Changing an antibody Fv against a DUF7832 protein

The target is a DUF7832 domain-containing protein from Methylococcaceae: MSYDQGYWHTDECSKQGLPEENAATHIAVYVLWCIKRNFLSDEMEQLDPEALRQVRGGQLSAAQYFENSMDWKFGEWCLNDAGNQFTLAYYDNYLADIYQYFPSIVYGKWSELDANSVTEFLDSKYLDFTQGKFRKKKPWWRFW

The starting antibody Fv is: VH: QVQLVQSGAEVKKPGASVKVSCKASGYNIIYSSIHWVRQAPGQGLEWIGKIYILSGIAHFNQKFEDRATLTVDRSTSTVYMELSSLRSEDTAVYYCAKLKSSPLRYWGQGTTVTVSS VL: DIQMTQSPSSLSASVGDRVTITCRTSGNIDKLLAWYQQKPGKAPKLLIYNAKKLADAVPSRFSGSGSGTDYTLTISSLQPEDFATYYCQHYANEPLTFGGGTKVEIK

Co-folded model of the target and the binder:
């Protein structure tokens, strides 16, 4: 089961006159967070390990890793049990939250965004989740 | 811009091996995967597998897994496809290809491999 | 493995004709489908991706449609340079698989 794919967002990205590679920016930020949290599955850790090491070292962007190694597909097979438990519960809220709090990452250019602010935000959401304080946000845009 | 340049045509006997090269160039090409596809005369296209240039990790179509080997020289970004225990039905044009935000968008020129007695 | 059934295997048509080629998949590929054009002695050329998006520099007479397991390539007005073999291909999972091809010939 896929949580998201870059391919799902290319039509809307193109309608806004933006480069097609920007269609996956919000997904790549989430993937970067999963990498930082050690939420990747064993299968994903072994897919392209030297590229993943360079993402962790800062030499390779998560946007390029998501496109080149993960084929723009983000799904349950990418994550371990802890990652999936949170992502299944939160990912629909993630799309609403990035629009509300980080609109610049929606179809944003990777080199111009502040990924650290988003990953810190995700850390706080994960903490709320583990403490049972998690609230589902009301969607105000239904579709991508 | 991405370019994929393949080695020249090969003629082999049944039971031999063949090794085809694909030199890849382009911005950050080392982070790419290179795919291999073949086409027998008068027939359709068949995916052999892929290799990540940086990690050297290969994935194969199950049909080829026991006879195909993918390797890379990452200093030159050159990928090699070796097919062993050749049969006449391995006669085909062999292509390397690369994705970009879409399916196989960039293709090498093809390498004709002929297997005959 | 997802099997790709492409039809027809060949067709004869005149310049100006509307040509329709179909591709049926053995499983849902969620519009992760490409169409390629191949001329003799040449590598395949990408025409359509994501089922309906035109690749760069591809003429607007080419269009793609479909979803789920049923997909169509349409050439609205066939031109002399369109006589070629056409392949569908999915990229939903590995292995990548191709349709058997459709040879479009001048009558």
């Amino acid at each position: 089961m896929s949580y998201d794919q870059g391919y799902w967002h290319t039509d809307e990205c193109s309608k806004q006159g933006l480069p097609e590679e920007n269609a996956a920016t919000h997904i790549a930020v989430y993937v970067l967070w999963c990498i930082k949290r050690n939420f990747l599955s064993d299968e994903m850790e072994q897919l392209d390990p030297e590229a993943l090491r360079q993402v962790r070292g800062g030499q390779l962007s998560a946007a390029q890793y998501f496109e080149n190694s993960m084929d723009w597909k983000f799904g349950e097979w990418c994550l371990n049990d802890a990652g999936n438990q949170f992502t299944l519960a939160y990912y629909d809220n993630y799309l609403a939250d990035i629009y509300q709090y980080f609109p610049s990452i929606v179809y944003g250019k990777w080199s111009e965004l502040d990924a650290n602010s988003v990953t810190e935000f995700l850390d706080s959401k994960y903490l709320d989740f583990t403490q049972g304080k998690f609230r589902k946000k009301k969607p105000w845009w239904r579709f991508w | 811009q991405v370019q994929l340049v393949q080695s020249g045509a090969e003629v082999k006997k049944p039971g031999a091996s063949v090794k085809v090269s694909c030199k890849a160039s382009g911005y950050n090409i080392i982070y790419s995967s290179i795919h291999w596809v073949r086409q027998a005369p008068g027939q359709g296209l068949e995916w052999i597998g892929k290799i990540y240039i940086l990690s050297g990790i290969a994935h194969f179509n199950q049909k080829f897994e026991d006879r195909a080997t993918l390797t890379v020289d990452r200093s030159t970004s050159t990928v090699y496809m070796e097919l062993s225990s050749l049969r006449s039905e391995d006669t085909a044009v062999y292509y390397c290809a690369k994705l970009k935000s879409s399916p196989l968008r960039y293709w090498g020129q093809g390498t004709t491999v002929t297997v005959s007695s | 493995d997802i099997q790709m059934t492409q039809s027809p295997s060949s067709l004869s048509a005149s310049v100006g004709d509307r040509v329709t080629i179909t591709c049926r998949t053995s499983g849902n590929i969620d519009k992760l489908l490409a169409w390629y054009q191949q001329k003799p002695g040449k590598a395949p050329k990408l025409l359509i991706y994501n089922a309906k998006k035109l690749a760069d520099a591809v003429p607007s007479r080419f269009s793609g449609s479909g979803s789920g397991t049923d997909y169509t390539l349409t050439i609205s007005s066939l031109q002399p340079e369109d006589f070629a073999t056409y392949y569908c291909q999915h990229y939903a999972n590995e292995p990548l698989t191709f349709g058997g091809g459709t040879k479009v010939e001048i009558k």

Antibody residues are marked VH or VL and numbered sequentially along each chain. All structures and outcomes here are computed predictions, and experiments could tell a different story.

The site mixes acidic and nonpolar surfaces. CDR-H2 covers the target's Leu47 to Ala51 stretch, CDR-H3 meets target Glu67 and Trp72, and VL reaches target Tyr7, Asp11, Glu20 and Lys73. Each trial is compared with the baseline, the best design so far.

What happens with VH Tyr52 to Phe in CDR-H2 and VH Ser101 to Gln in CDR-H3? Prediction: the pair ranks better and becomes the baseline. Phe still rests against target Leu47, Asp48 and Ser69, though without the hydrogen bond to Ser69. Position 101 trades hydrogen bonds to target Glu67 for a backbone bond to target Tyr7, which VH Ser102 now engages too. Neither change can take sole credit.

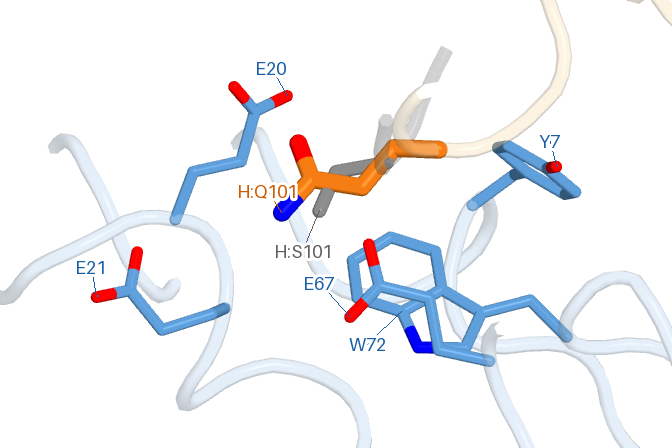
VH Ser101 (gray) to Gln (orange), with target Tyr7, Glu67 and Trp72 in blue. These views use one predicted model apiece and draw its polar contacts as dashes; the text follows the consensus of the predictions, so the two can differ.

What about VH Phe52 to Tyr, Leu54 to Ser and Ser55 to Lys, all in CDR-H2? Prediction: a large loss, with no reliable pose. In the baseline, VH Leu54 lies against target Glu50 and Ala51, while VH Ser55 hydrogen-bonds to target Asp48 and the Glu50 backbone. Lysine may be too long for that niche despite its complementary charge.

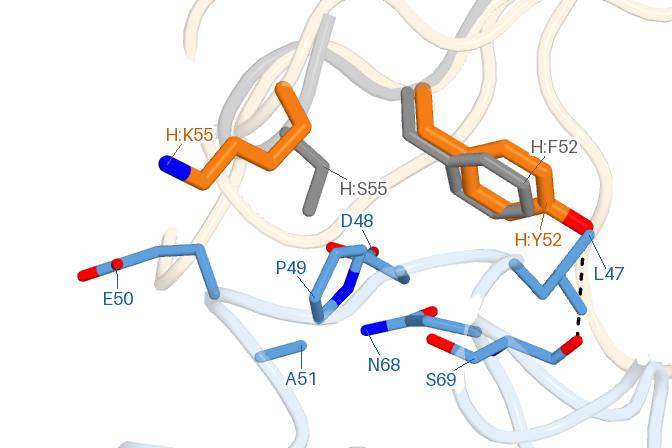
VH Phe52 to Tyr and Ser55 to Lys, near target Leu47, Asp48 and Glu50.

How do VH Asn28 to Ser in CDR-H1, VH Ser55 to His and VL Tyr91 to Glu in CDR-L3 fare? Prediction: they rank far worse, and the pose is uncertain. The asparagine only grazes target Gln64, so likelier causes are disturbing the serine's hydrogen bonds or removing the ring that meets target Tyr7.

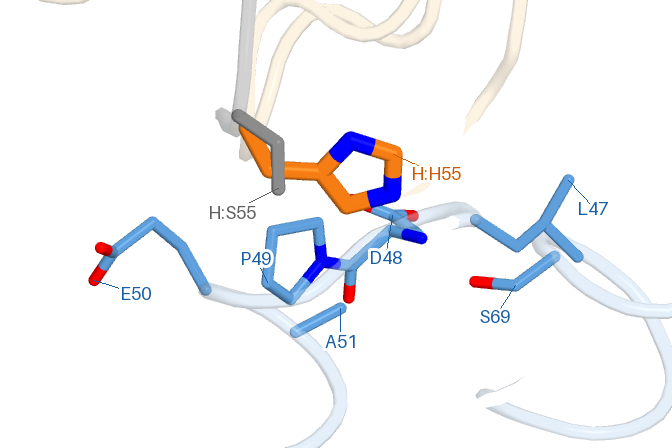
VH Ser55 to His, overlaid on the baseline pose near target Asp48 and Glu50.

What follows from VH Leu54 to Tyr with VL Lys53 to His in CDR-L2? Prediction: the pair is very damaging, leaving no trustworthy pose. The lysine bonds to target Ser14 and Glu20, and a shorter, mostly neutral histidine would struggle to replace it. Tyrosine may also fit poorly against target Glu50 and Ala51.

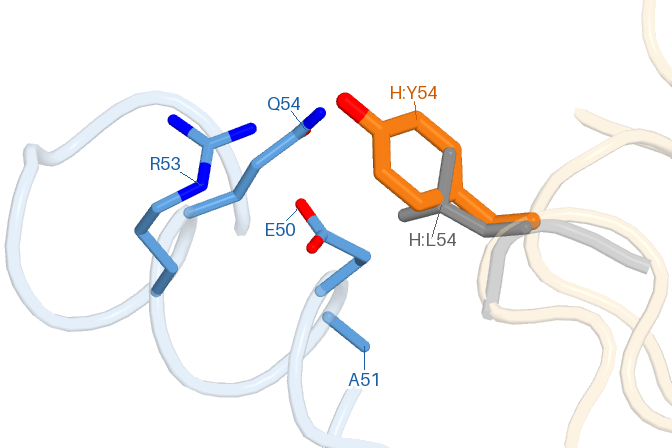
VH Leu54 to Tyr, overlaid on the baseline pose near target Glu50 and Ala51.

And VH Ser55 to Tyr with VH His59 to Ile, both in CDR-H2? Prediction: a large loss, with the antibody's placement unresolved. The histidine hardly reaches target Leu47, so suspicion falls on putting a bulky ring where serine nestles against target Asp48 to Glu50.

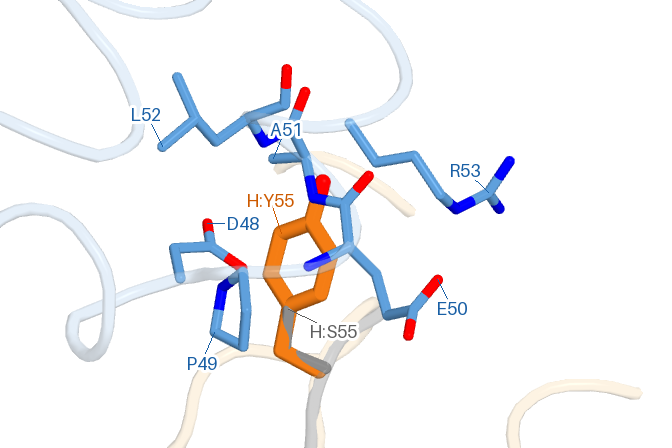
VH Ser55 to Tyr, overlaid on the baseline pose near target Asp48, Pro49 and Glu50.

What do VH Leu54 to Lys, VL Asp30 to Glu in CDR-L1 and VL Tyr49 to Trp in the framework do? Prediction: they are expected to impair binding greatly. Lysine touches target Glu50 without forming a salt bridge and leaves Ala51. The VL changes give up hydrogen bonds to target Trp8 and Glu20, and tryptophan's broader packing apparently cannot compensate.

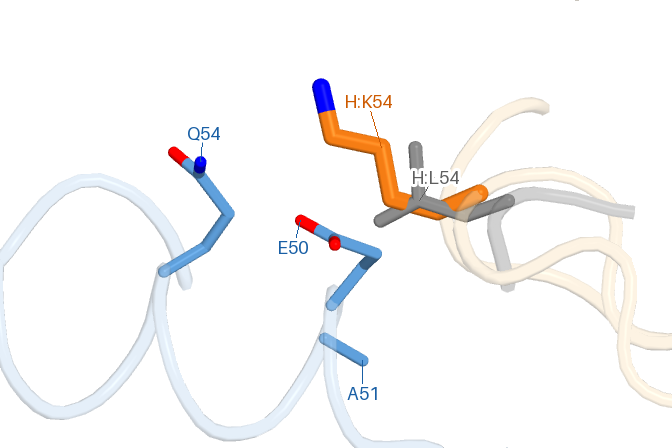
VH Leu54 to Lys, beside target Glu50, Ala51 and Gln54.

What if VH Phe52 to Tyr and Gln101 to Ser accompany VH Leu99 to Lys in CDR-H3? Prediction: the set is tolerated, ranking about level, and the baseline stays. The restored residues regain hydrogen bonds to target Ser69 and Glu67, and lysine forms a salt bridge with target Asp71, which leucine only brushes. This is simply the starting design plus VH Lys99, so matching the improved baseline suggests the lysine helps.

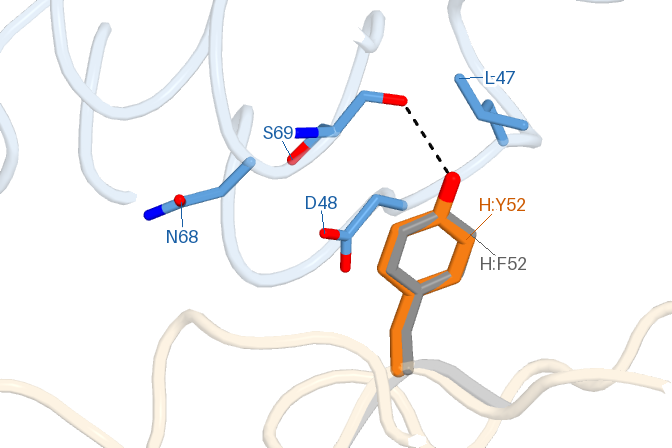
VH Phe52 to Tyr, beside target Leu47, Asp48 and Ser69.

How about VH Asn28 to Ala, Phe52 to Trp and Gln101 to Leu? Prediction: the design ranks far worse. Alanine still just skims target Gln64. Tryptophan exchanges target Ser69 for a bond to the Asn68 backbone, and VH Ser55 loses hold of target Pro49 and Glu50, perhaps displaced by the larger ring. Leucine sits among target Glu20, Glu21 and Glu67 with no polar group to offer.

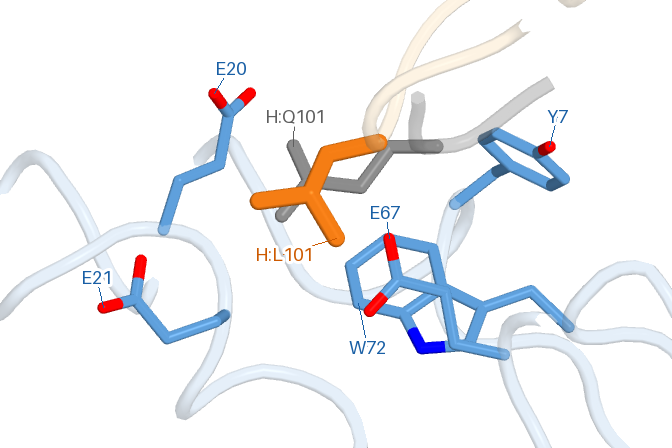
VH Gln101 to Leu, among target Glu20, Glu21, Glu67 and Trp72.

What comes of VH Tyr27 to Trp in CDR-H1, VH Gln101 to Arg and VL Tyr49 to Leu? Prediction: they are harmless overall, leaving the baseline in place. Arginine forms salt bridges with target Glu20, Glu21 and Glu67. However, VL position 49 lets go of Glu20 and VL Lys53 loses target Ser14, so gains and losses may cancel. VH position 27 makes no lasting contact either way.

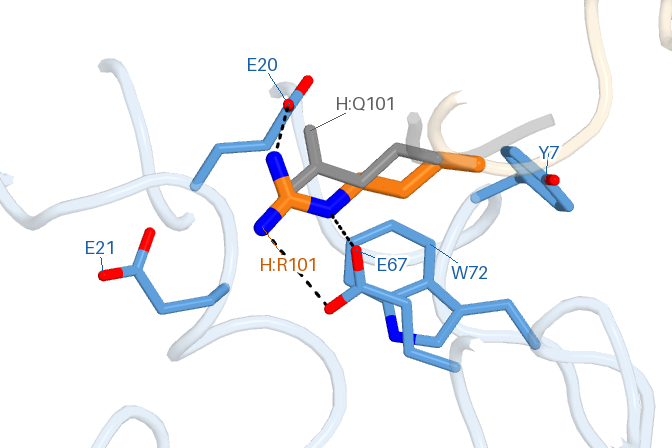
VH Gln101 to Arg, among target Glu20, Glu21 and Glu67.

What about VH Leu54 to Asp with VL Leu32 to Ile in CDR-L1? Prediction: the pair is very harmful, and no dependable pose emerges. Aspartate may be repelled by target Glu50, while isoleucine's different branching could upset packing against target Tyr7.

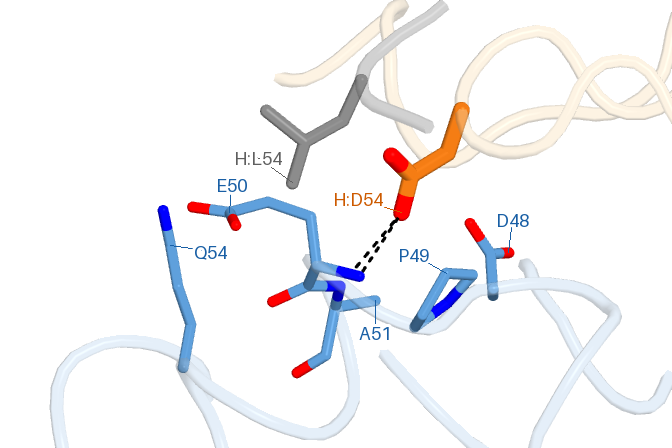
VH Leu54 to Asp, near target Asp48, Glu50 and Ala51.

Where do VH Phe52 to Met, VL Leu32 to Asp and VL Tyr49 to Gln lead? Prediction: to a large loss. Methionine drops target Ser69, aspartate swaps packing against target Tyr7 for a salt bridge to Lys73, and glutamine misses target Glu20. VL also loses bonds to target Trp8, Asp11 and Ser14, suggesting a wider loosening.

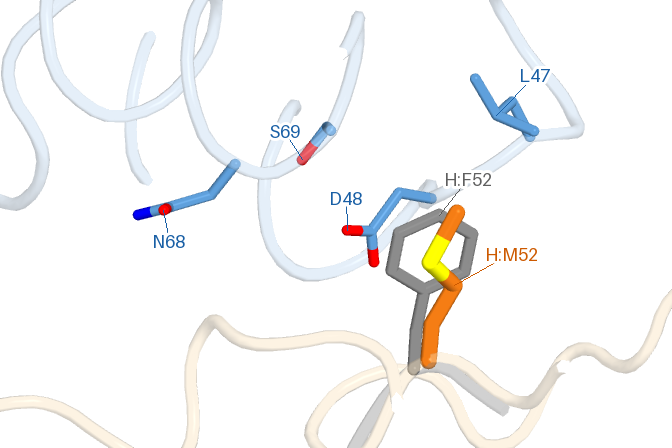
VH Phe52 to Met, beside target Leu47, Asp48 and Ser69.

How does VH Leu54 to Val fare with VL Ala92 to Pro in CDR-L3? Prediction: it ranks far worse, without a settled pose. Valine may be too short to cover target Glu50 and Ala51, and proline could distort the backbone that hydrogen-bonds to target Lys73.

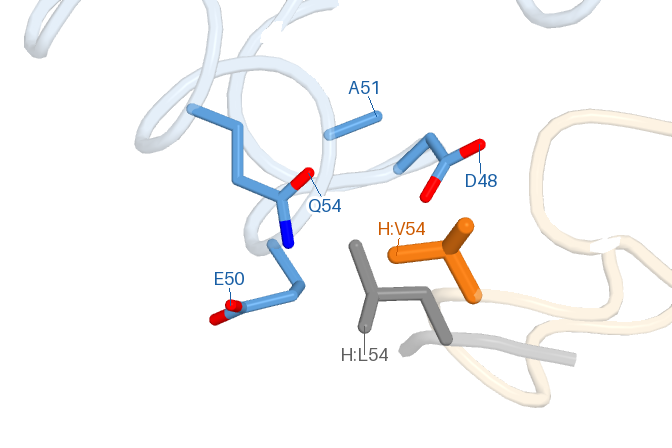
VH Leu54 to Val, near target Glu50 and Ala51.

What happens with VH Phe52 to Leu, VH Ser55 to Asp and VL Asp30 to His? Prediction: the set is very damaging, and its contacts cannot be read reliably. The new aspartate would face the like charges of target Asp48 and Glu50, while the other changes put packing against target Leu47 and the bond to target Trp8 at risk.

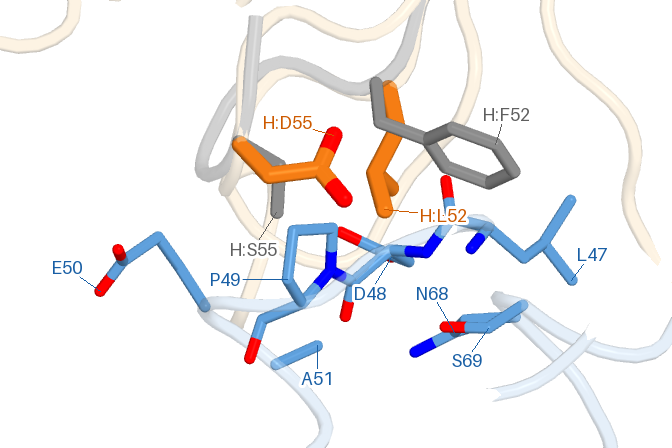
VH Ser55 to Asp and Phe52 to Leu, overlaid on the baseline pose near target Leu47, Asp48 and Glu50.

And VH Phe52 to Leu with VH Ser102 to Ala in CDR-H3? Prediction: a large loss. Leucine keeps target Asp48 but loses Leu47 and Ser69. Alanine gives up the serine's hydrogen bonds to target Tyr7 and the Asp71 backbone. Either change could be responsible.

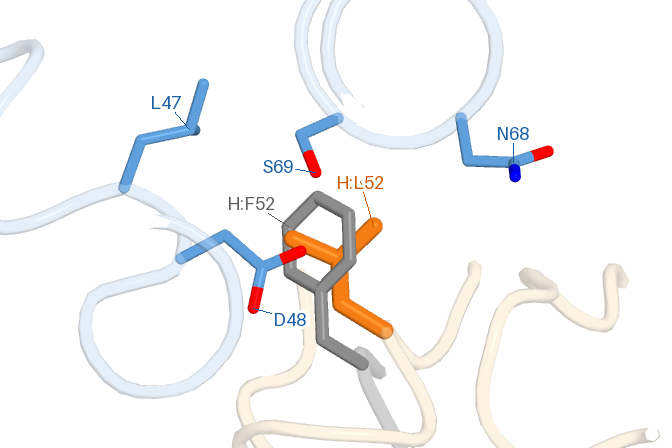
VH Phe52 to Leu, beside target Leu47, Asp48 and Ser69.

What do VH Ile57 to Val in CDR-H2, VH Leu99 to Lys and VL Ala92 to Phe bring? Prediction: they are advantageous, and all are carried forward. Valine stays against target Pro49, and phenylalanine keeps the backbone bond to target Lys73. Lysine again pairs with target Asp71, plausibly outweighing the loss of CDR-H3's backbone bonds to target Tyr7, though the other changes may contribute.

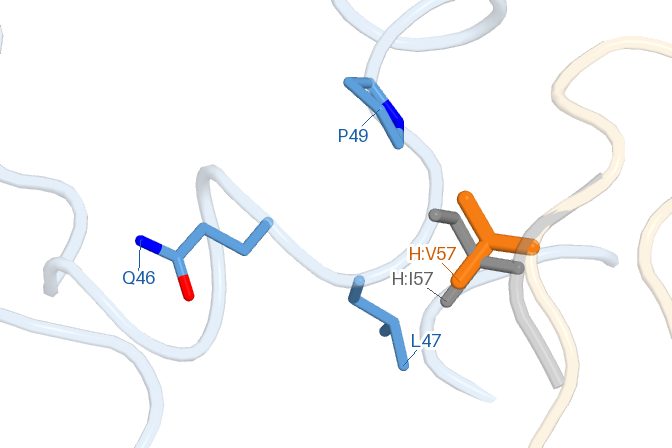
VH Ile57 to Val, beside target Leu47 and Pro49.

The best design overall combines VH Phe52, Val57, Lys99 and Gln101 with VL Phe92. It ranks better than the start, and its interface is predicted with confidence: VH: QVQLVQSGAEVKKPGASVKVSCKASGYNIIYSSIHWVRQAPGQGLEWIGKIFILSGVAHFNQKFEDRATLTVDRSTSTVYMELSSLRSEDTAVYYCAKKKQSPLRYWGQGTTVTVSS VL: DIQMTQSPSSLSASVGDRVTITCRTSGNIDKLLAWYQQKPGKAPKLLIYNAKKLADAVPSRFSGSGSGTDYTLTISSLQPEDFATYYCQHYFNEPLTFGGGTKVEIK

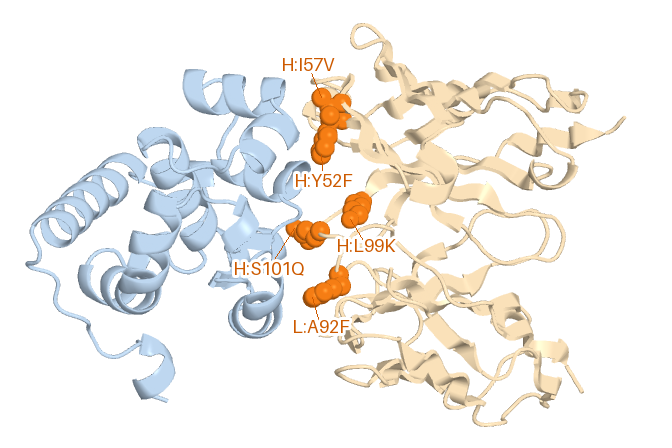
The final complex, with the target pale blue, the antibody pale orange and the changed side chains as orange spheres.

So what does this target want? The predictions favor a closely fitted CDR-H2: Phe or Tyr at VH 52, leucine at VH 54 and a small, hydrogen-bonding serine at VH 55. In CDR-H3 they favor VH Lys99 facing target Asp71, a polar or positive residue at VH 101 near the glutamate cluster, and keeping VH Ser102. On VL, they favor retaining Leu32 and Tyr91 against target Tyr7, along with the polar contacts of VL Asp30, Lys52 and Lys53.

The predictions argue against replacing VH Leu54 or Ser55, even with lysine beside the target's acids, and against Trp, Met or Leu at VH 52. Every such variant ranks far worse, although each carries other changes that may share the blame.